The binder covered a largely helical surface on the RRM domain of human La-related protein 6, where an exposed tryptophan and a hydrophobic patch lay among lysines and flanking loops.

Target: KMLLVYDLYLSPKLWALATPQKNGRVQEKVMEHLLKLFGTFGVISSVRILKPGRELPPDIRRISSRYSQVGTQECAIVEFEEVEAAIKAHEFMITESQGKENMKAVLIGMKPP

Starting antibody Fv: VH: EVQLVQSGAEVKKPGESLKISCKGSGYDLDDDLIGWVRQMPGKGLEWMGYIKLDNSRTRYSEKFKVQVTISADKSISTAYLQWSSLKASDTAMYYCARNYVTENGDQYMDVWGQGTLVTVSS VL: DIVMTQTPLSLSVTPGQPASISCRSSQSSLYLRLFGNYHWYLQKPGQSPQLLIYEVSKRASGVPDRFSGSGSGTDFTLKISRVEAEDVGVYYCMQDAELPITFGQGTKVEIK

Modelled complex:
């Protein structure tokens, strides 16, 4: 039910926002952007911003070895109430990032086949 | 209040290098992007790319990514557009523009330079 | 790349009459609907482009209220309620939702 969103600042809008004068509000704006986008796929239960070099939440630390982006770059965890919403969001992100410089997403908390 | 002044017209031959400039004046340019726009003779506007003056990070149109280099010197509020080897097809007017970035990351070109005409001919 | 298509490409208008220019983007995407902003520029003869309308419908500083913008999704319109001689030039729409930033082909407005 979780989506790991990474390469956040490849998004043109978020890239433009990341400036020294707006730095104090960048995390708030990133969260607002992600909520607006991903909320269209279903009800979101949480959005968490993971900073590199910061202590990871326990549930994320448990799986962090499977996802090299965690701990090495600024990422976001978007948790949906329904799995179907996370799947739709993931499929949308694959389509939107194909051949483009943009943020990317992977489903997490699901076992590989 | 914010102004962009571009370097003067250039007449060059194919194969020559060229670096043109766009100097900004006015406060708070550090948070904005300076973009470059090409207008070929009798044609419309084409966005080439932009640069953040504060850290010199760039984004390019794929069409222009290998043809030009965009750079900046923030100590003098100046952005540059550079060719290593000009072609006759580079003959065009080149504008710089400030992309004003809103609190939501929206952007629009609210200030334009006067243009730099580049003529490349044998 | 998002293609911005303007219609008409040329307008010849009697002074004092209205004019309308349409701009259509090639894609109807969720990203465009949520984050797309479309802007209009005027390039008068021999001059640099100048901003007329930003964020679909907001007039830039100094732009007369005879200019108005509207639209949503993939279809946007610039209207001039009464064309004046100083309004001649080429009008361009622009999208900032995705890179590369793209302009329409331009609409040349002339006085009849």
């Amino acid at each position: 039910k979780m989506l790991l969103v990474y390469d956040l600042y490849l998004s043109p809008k978020l890239w433009a926002l990341a400036t020294p004068q707006k730095n104090g509000r960048v995390q708030e704006k990133v969260m607002e952007h992600l909520l607006k986008l991903f909320g269209t796929f279903g009800v979101i239960s949480s959005v968490r911003i993971l900073k590199p070099g910061r202590e990871l939440p326990p549930d994320i630390r448990r799986i962090s070895s499977r996802y090299s982006q965690v701990g090495t770059q600024e990422c976001a965890i978007v948790e949906f109430e329904e799995v179907e919403a996370a799947i739709k969001a993931h499929e949308f992100m694959i389509t939107e990032s194909q051949g483009k410089e943009n943020m990317k997403a992977v489903l997490i908390g699901m076992k590989p086949p | 209040e914010v102004q962009l002044v571009q370097s003067g017209a250039e007449v060059k031959k194919p194969g020559e290098s060229l670096k043109i400039s766009c100097k900004g004046s006015g406060y708070d340019l550090d948070d904005d992007l300076i973009g470059w726009v090409r207008q070929m003779p009798g044609k419309g506007l084409e966005w080439m790319g932009y640069i953040k003056l504060d850290n010199s990070r760039t984004r390019y149109s794929e069409k222009f990514k290998v043809q030009v280099t965009i750079s900046a010197d923030k100590s003098i509020s100046t952005a540059y557009l550079q060719w290593s080897s000009l072609k006759a097809s580079d003959t065009a007017m080149y504008y710089c523009a400030r992309n004003y970035v809103t609190e939501n990351g929206d952007q629009y070109m609210d200030v334009w330079g006067q243009g730099t005409l580049v003529t490349v001919s044998s | 790349d998002i293609v911005m298509t303007q219609t008409p490409l040329s307008l010849s208008v009697t002074p004092g009459q209205p004019a309308s220019i349409s701009c259509r983007s090639s894609q109807s995407s969720l990203y465009l609907r949520l984050f797309g902003n479309y802007h209009w520029y005027l390039q008068k003869p021999g001059q640099s482009p100048q901003l007329l309308i930003y964020e679909v419908s907001k007039r830039a500083s100094g732009v007369p209220d005879r200019f108005s913008g509207s639209g949503s999704g993939t279809d946007f319109t610039l209207k001039i309620s009464r064309v004046e001689a100083e309004d001649v030039g080429v009008y361009y729409c622009m999208q900032d939702a995705e890179l590369p930033i793209t302009f329409g082909q331009g609409t040349k407005v002339e006085i009849k």

Binder residues are marked HC (heavy chain) or LC (light chain), unmarked residues are the target's, and numbering is sequential along each chain. All structures and binding outcomes here were computed rather than measured. Each mutant was compared with the parent, the best design up to that point, and replaced it only if better.

## Mutant 1

With serine in place of HC Thr102 and alanine in place of LC Gly36, predicted recognition of the target was about equal to the parent's. Both side chains at HC 102, in CDR-H3, only grazed the target, and LC 36 in CDR-L1 made no lasting contact, so little seemed at stake.

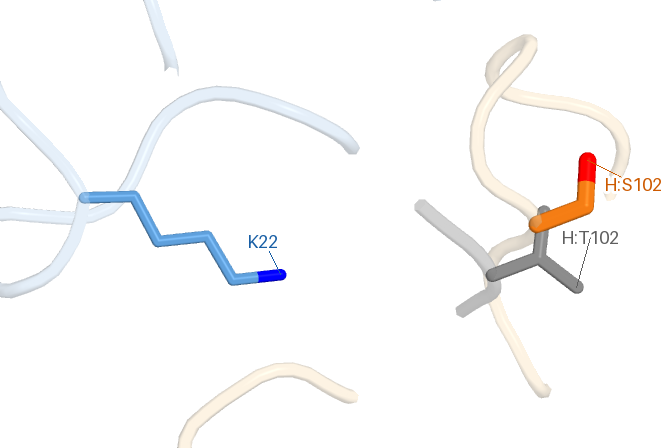
Serine (orange) in place of HC Thr102 (gray), with target Lys22 (blue). Only one of the repeated predictions is pictured each time, with dashes for its possible hydrogen bonds; the description keeps to bonds found in a majority of the models.

## Mutant 2

With glutamine in place of HC Arg59 and asparagine in place of LC Leu30, predicted binding was worse. In CDR-H2, glutamine still lay against Trp15 but lost arginine's salt bridge to Glu101 and hydrogen bond to the Leu10 backbone. In CDR-L1, polar asparagine only skimmed Thr40, Phe41 and Phe92, which leucine had covered. Either loss could have been responsible.

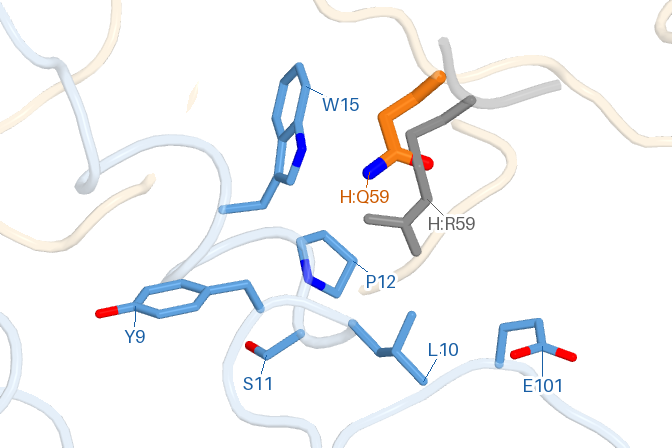
Glutamine in place of HC Arg59, with target Leu10, Trp15 and Glu101.

## Mutant 3

Once tyrosine stood in place of HC Arg57 and tryptophan in place of HC Thr102, the modelled interaction was undermined. Like the residues they replaced, the rings merely brushed Trp15 and Leu17, respectively. The cost may have been indirect, since HC Asp106 lost its salt bridge to Lys13.

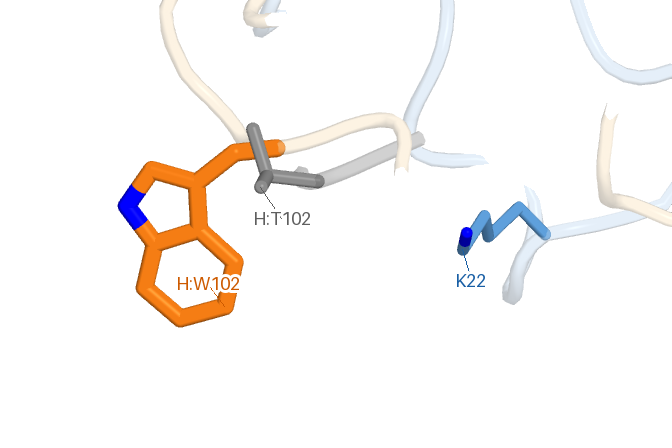
Tryptophan in place of HC Thr102, with target Lys22.

## Mutant 4

Relative to the parent, tyrosine in place of HC Arg59, valine in place of HC Asp106 and isoleucine in place of LC Leu30 lowered predicted affinity. Isoleucine stayed on the hydrophobic patch, trading Phe41 for Leu37. The heavy-chain edits removed the salt bridges to Glu101 and Lys13 and the bond to Leu10, plausibly the greater cost.

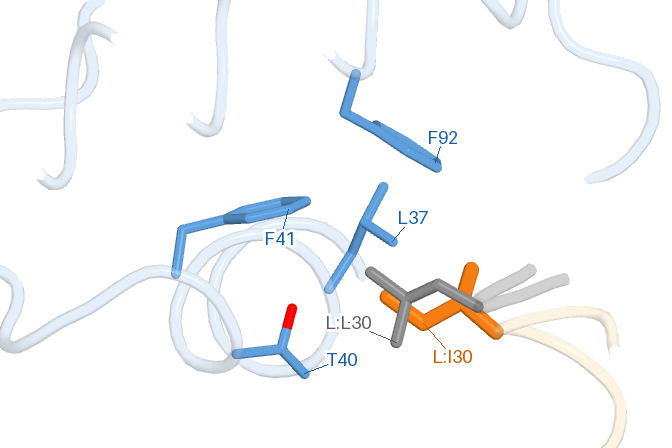
Isoleucine in place of LC Leu30, with target Leu37, Thr40, Phe41 and Phe92.

## Mutant 5

In the mutant with isoleucine in place of HC Leu33 and glutamate in place of LC Tyr31, predicted recognition was poorer. HC 33, in CDR-H1, shifted from Trp15 to Ala16. Tyrosine had hydrogen-bonded to Ser11 and His33 while resting against Leu37 and Phe92. Glutamate held none of these firmly, its charge probably ill suited to the hydrophobic patch.

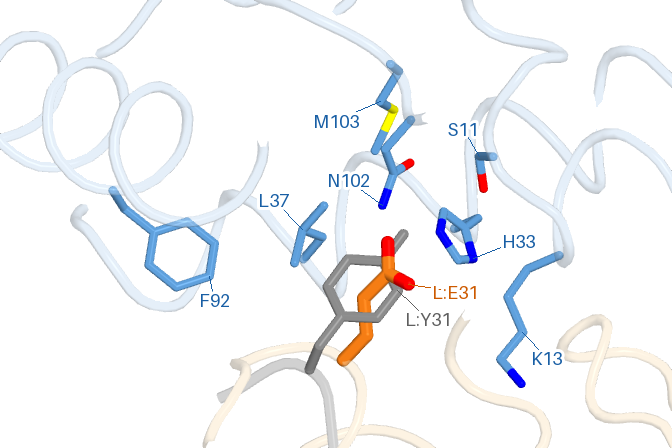
Glutamate in place of LC Tyr31, with target Ser11, His33, Leu37 and Phe92.

## Mutant 6

With serine in place of HC Thr102 and serine in place of LC Asn37, predicted binding was slightly better, and both edits were kept. LC Ser37 hydrogen-bonded to Lys13, which asparagine had scarcely reached, while HC Ser102 remained peripheral. The new bond may have helped, though neither edit was tried alone.

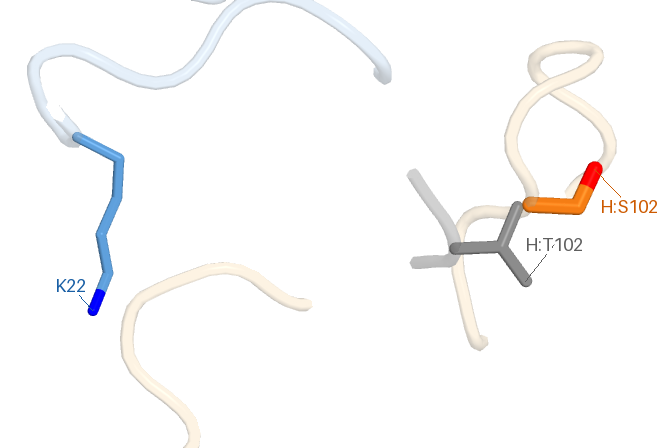
Serine in place of HC Thr102, with target Lys22.

## Mutant 7

Once proline stood in place of HC Leu53 and glycine in place of LC Ala97, the modelled interaction was essentially preserved, and the parent stayed. Before and after, HC 53 had no stable target contact and LC 97, in CDR-L3, only grazed Lys13.

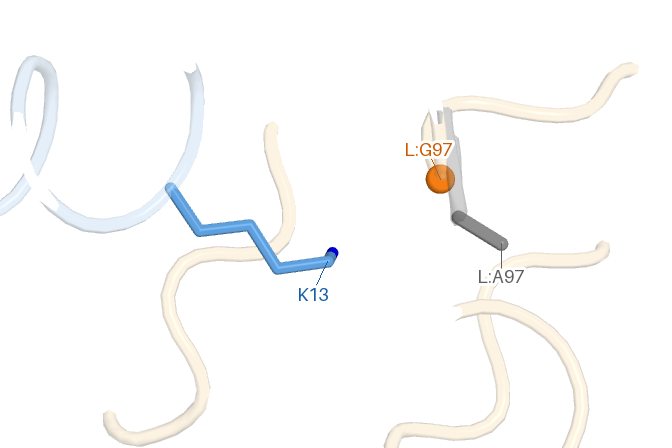
Glycine in place of LC Ala97, with target Lys13.

## Mutant 8

Against the parent, leucine in place of both LC Tyr31 and LC Ala97 lowered predicted affinity. LC Leu31 retained Leu37 and Phe92 but lost tyrosine's contact with Lys13, and LC Leu97 merely brushed Pro12 and Lys13. Hydrophobicity alone seemed insufficient at LC 31.

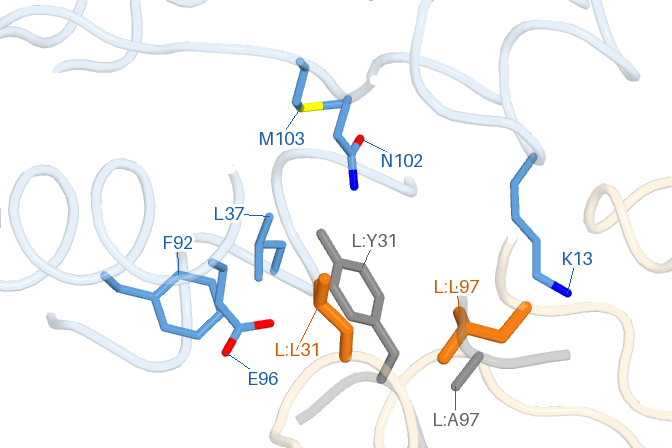
Leucine in place of LC Tyr31 and LC Ala97, with target Lys13, Leu37 and Phe92.

## Mutant 9

In the mutant with phenylalanine in place of HC Gln107, methionine in place of LC Leu30 and tryptophan in place of LC Ser37, predicted recognition was far poorer. Both rings lay against Lys13, but glutamine's hydrogen bond to the Pro12 backbone and serine's to Lys13 were gone. Methionine gave up Leu37 and Phe41 while gaining Thr40. Bulk may have been a poor substitute for polar bonds here.

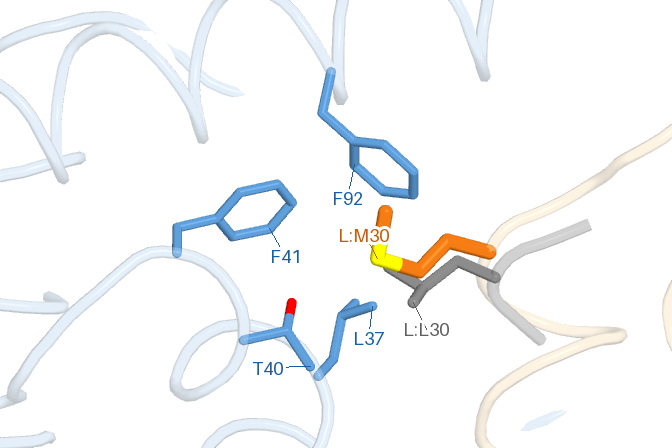
Methionine in place of LC Leu30, with target Leu37, Thr40, Phe41 and Phe92.

## Mutant 10

With isoleucine in place of HC Leu33 and threonine in place of HC Ser102, predicted binding was slightly worse. The restored threonine only skimmed Leu17, as serine had. Isoleucine again left Trp15 for Ala16, perhaps a loss because alanine offers less surface.

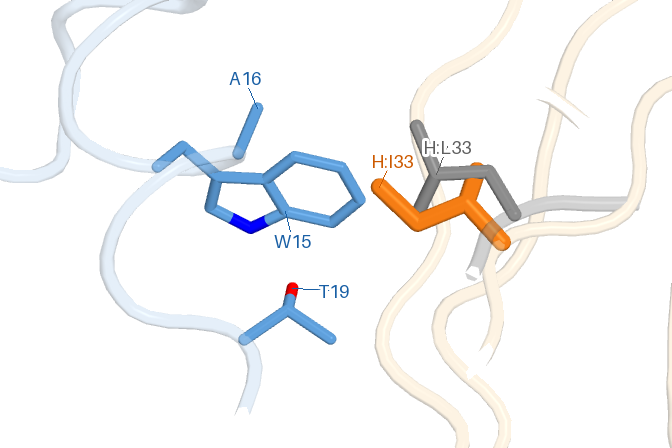
Isoleucine in place of HC Leu33, with target Trp15, Ala16 and Thr19.

## Mutant 11

Once glycine stood in place of LC Ala97 and leucine in place of LC Ile101, the modelled interaction was strengthened, giving a new parent. Neither CDR-L3 residue changed its target contacts, so these did not explain the gain. Elsewhere, HC Glu103 paired with Arg25, the HC Gly105 backbone bonded to Lys13 and LC Tyr31 to His33, although other polar contacts were lost.

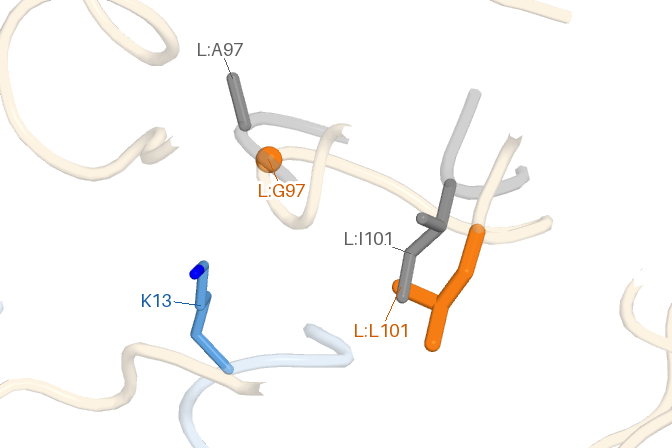
Glycine in place of LC Ala97 and leucine in place of LC Ile101, with target Lys13.

## Mutant 12

With the parent as baseline, isoleucine in place of HC Leu33, proline in place of HC Leu53 and alanine in place of LC Gly36 slightly raised predicted affinity, and all were kept. Proline and alanine, like their predecessors, made no lasting contact. This time isoleucine held Trp15 while adding Ala16 and Thr19, suggesting that its value depended on its surroundings.

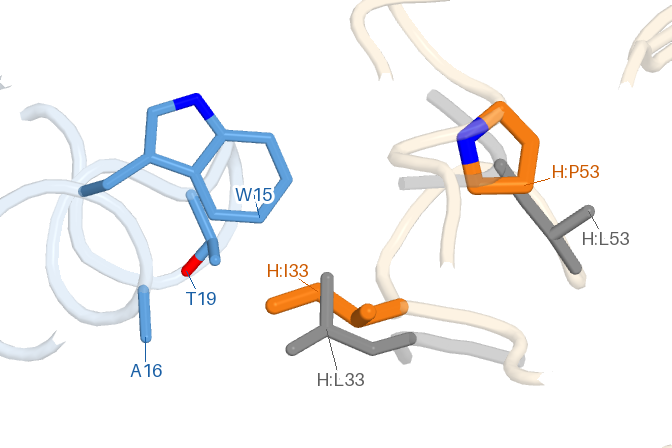
Isoleucine in place of HC Leu33 and proline in place of HC Leu53, with target Trp15, Ala16 and Thr19.

## Mutant 13

With leucine in place of both HC Gly105 and LC Tyr31, predicted binding was worse. HC Leu105 kept the backbone bond to Lys13 and added packing against Lys13 and Leu17. LC Leu31 gained Phe92 but lost Lys13 and His33. Lacking tyrosine's ring and hydroxyl, it seemed the likelier cause.

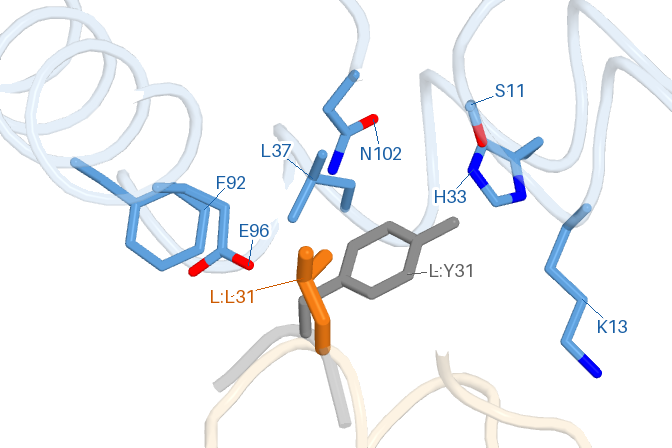
Leucine in place of LC Tyr31, with target Lys13, His33, Leu37, Phe92 and Glu96.

## Mutant 14

In the mutant with tyrosine in place of HC Asp30, isoleucine in place of HC Val101 and histidine in place of LC Tyr31, predicted recognition was poorer. HC 30 lost only a faint contact with Pro20, and isoleucine kept valine's contacts while adding packing against Lys22. The smaller histidine ring let go of Lys13, His33 and Leu37, probably the main loss.

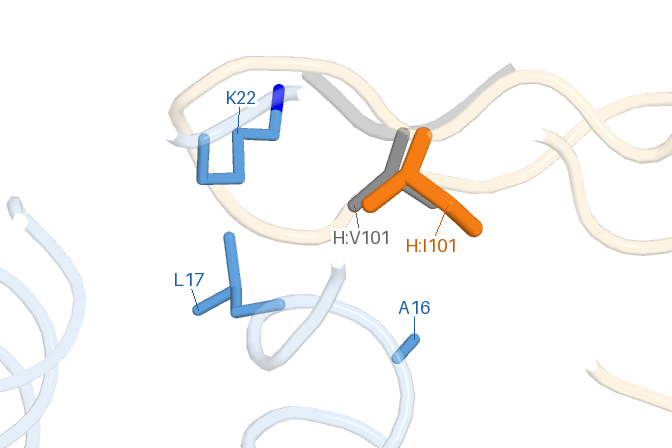
Isoleucine in place of HC Val101, with target Ala16, Leu17 and Lys22.

## The final design

Mutant 12 was the best overall, with far better predicted binding than the start. It carried HC Ile33, HC Pro53, HC Ser102, LC Ala36, LC Ser37, LC Gly97 and LC Leu101.

Final Fv: VH: EVQLVQSGAEVKKPGESLKISCKGSGYDLDDDIIGWVRQMPGKGLEWMGYIKPDNSRTRYSEKFKVQVTISADKSISTAYLQWSSLKASDTAMYYCARNYVSENGDQYMDVWGQGTLVTVSS VL: DIVMTQTPLSLSVTPGQPASISCRSSQSSLYLRLFASYHWYLQKPGQSPQLLIYEVSKRASGVPDRFSGSGSGTDFTLKISRVEAEDVGVYYCMQDGELPLTFGQGTKVEIK

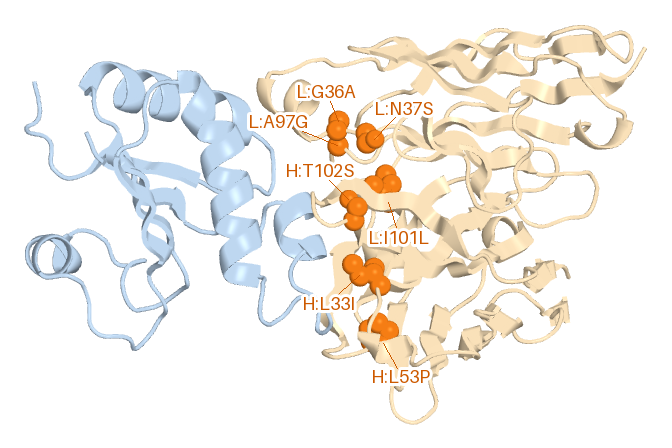
The final complex, with the target pale blue, the binder pale orange and side chains that differ from the start as orange spheres.

The predictions favored surrounding Trp15 with an aliphatic residue at HC 33, the ring of HC Tyr50, and the long basic side chains of HC Lys52 and HC Arg59, which also bonded to the target's backbone. The patch around Leu37 and Phe92 suited hydrophobic LC Leu30, LC Leu34 and LC Phe35, together with LC Tyr31, which could both pack and hydrogen-bond. Basic target residues were met by acids: HC Asp106 and LC Asp96 at Lys13, HC Glu103 at Arg25 and Lys29, and LC Glu98 at Lys100.

Although edits always came in combination, the predictions argued against replacing LC Tyr31 or LC Leu30, removing the charge of HC Arg59 or HC Asp106, and putting large aromatics at LC 37, HC 102 or HC 107.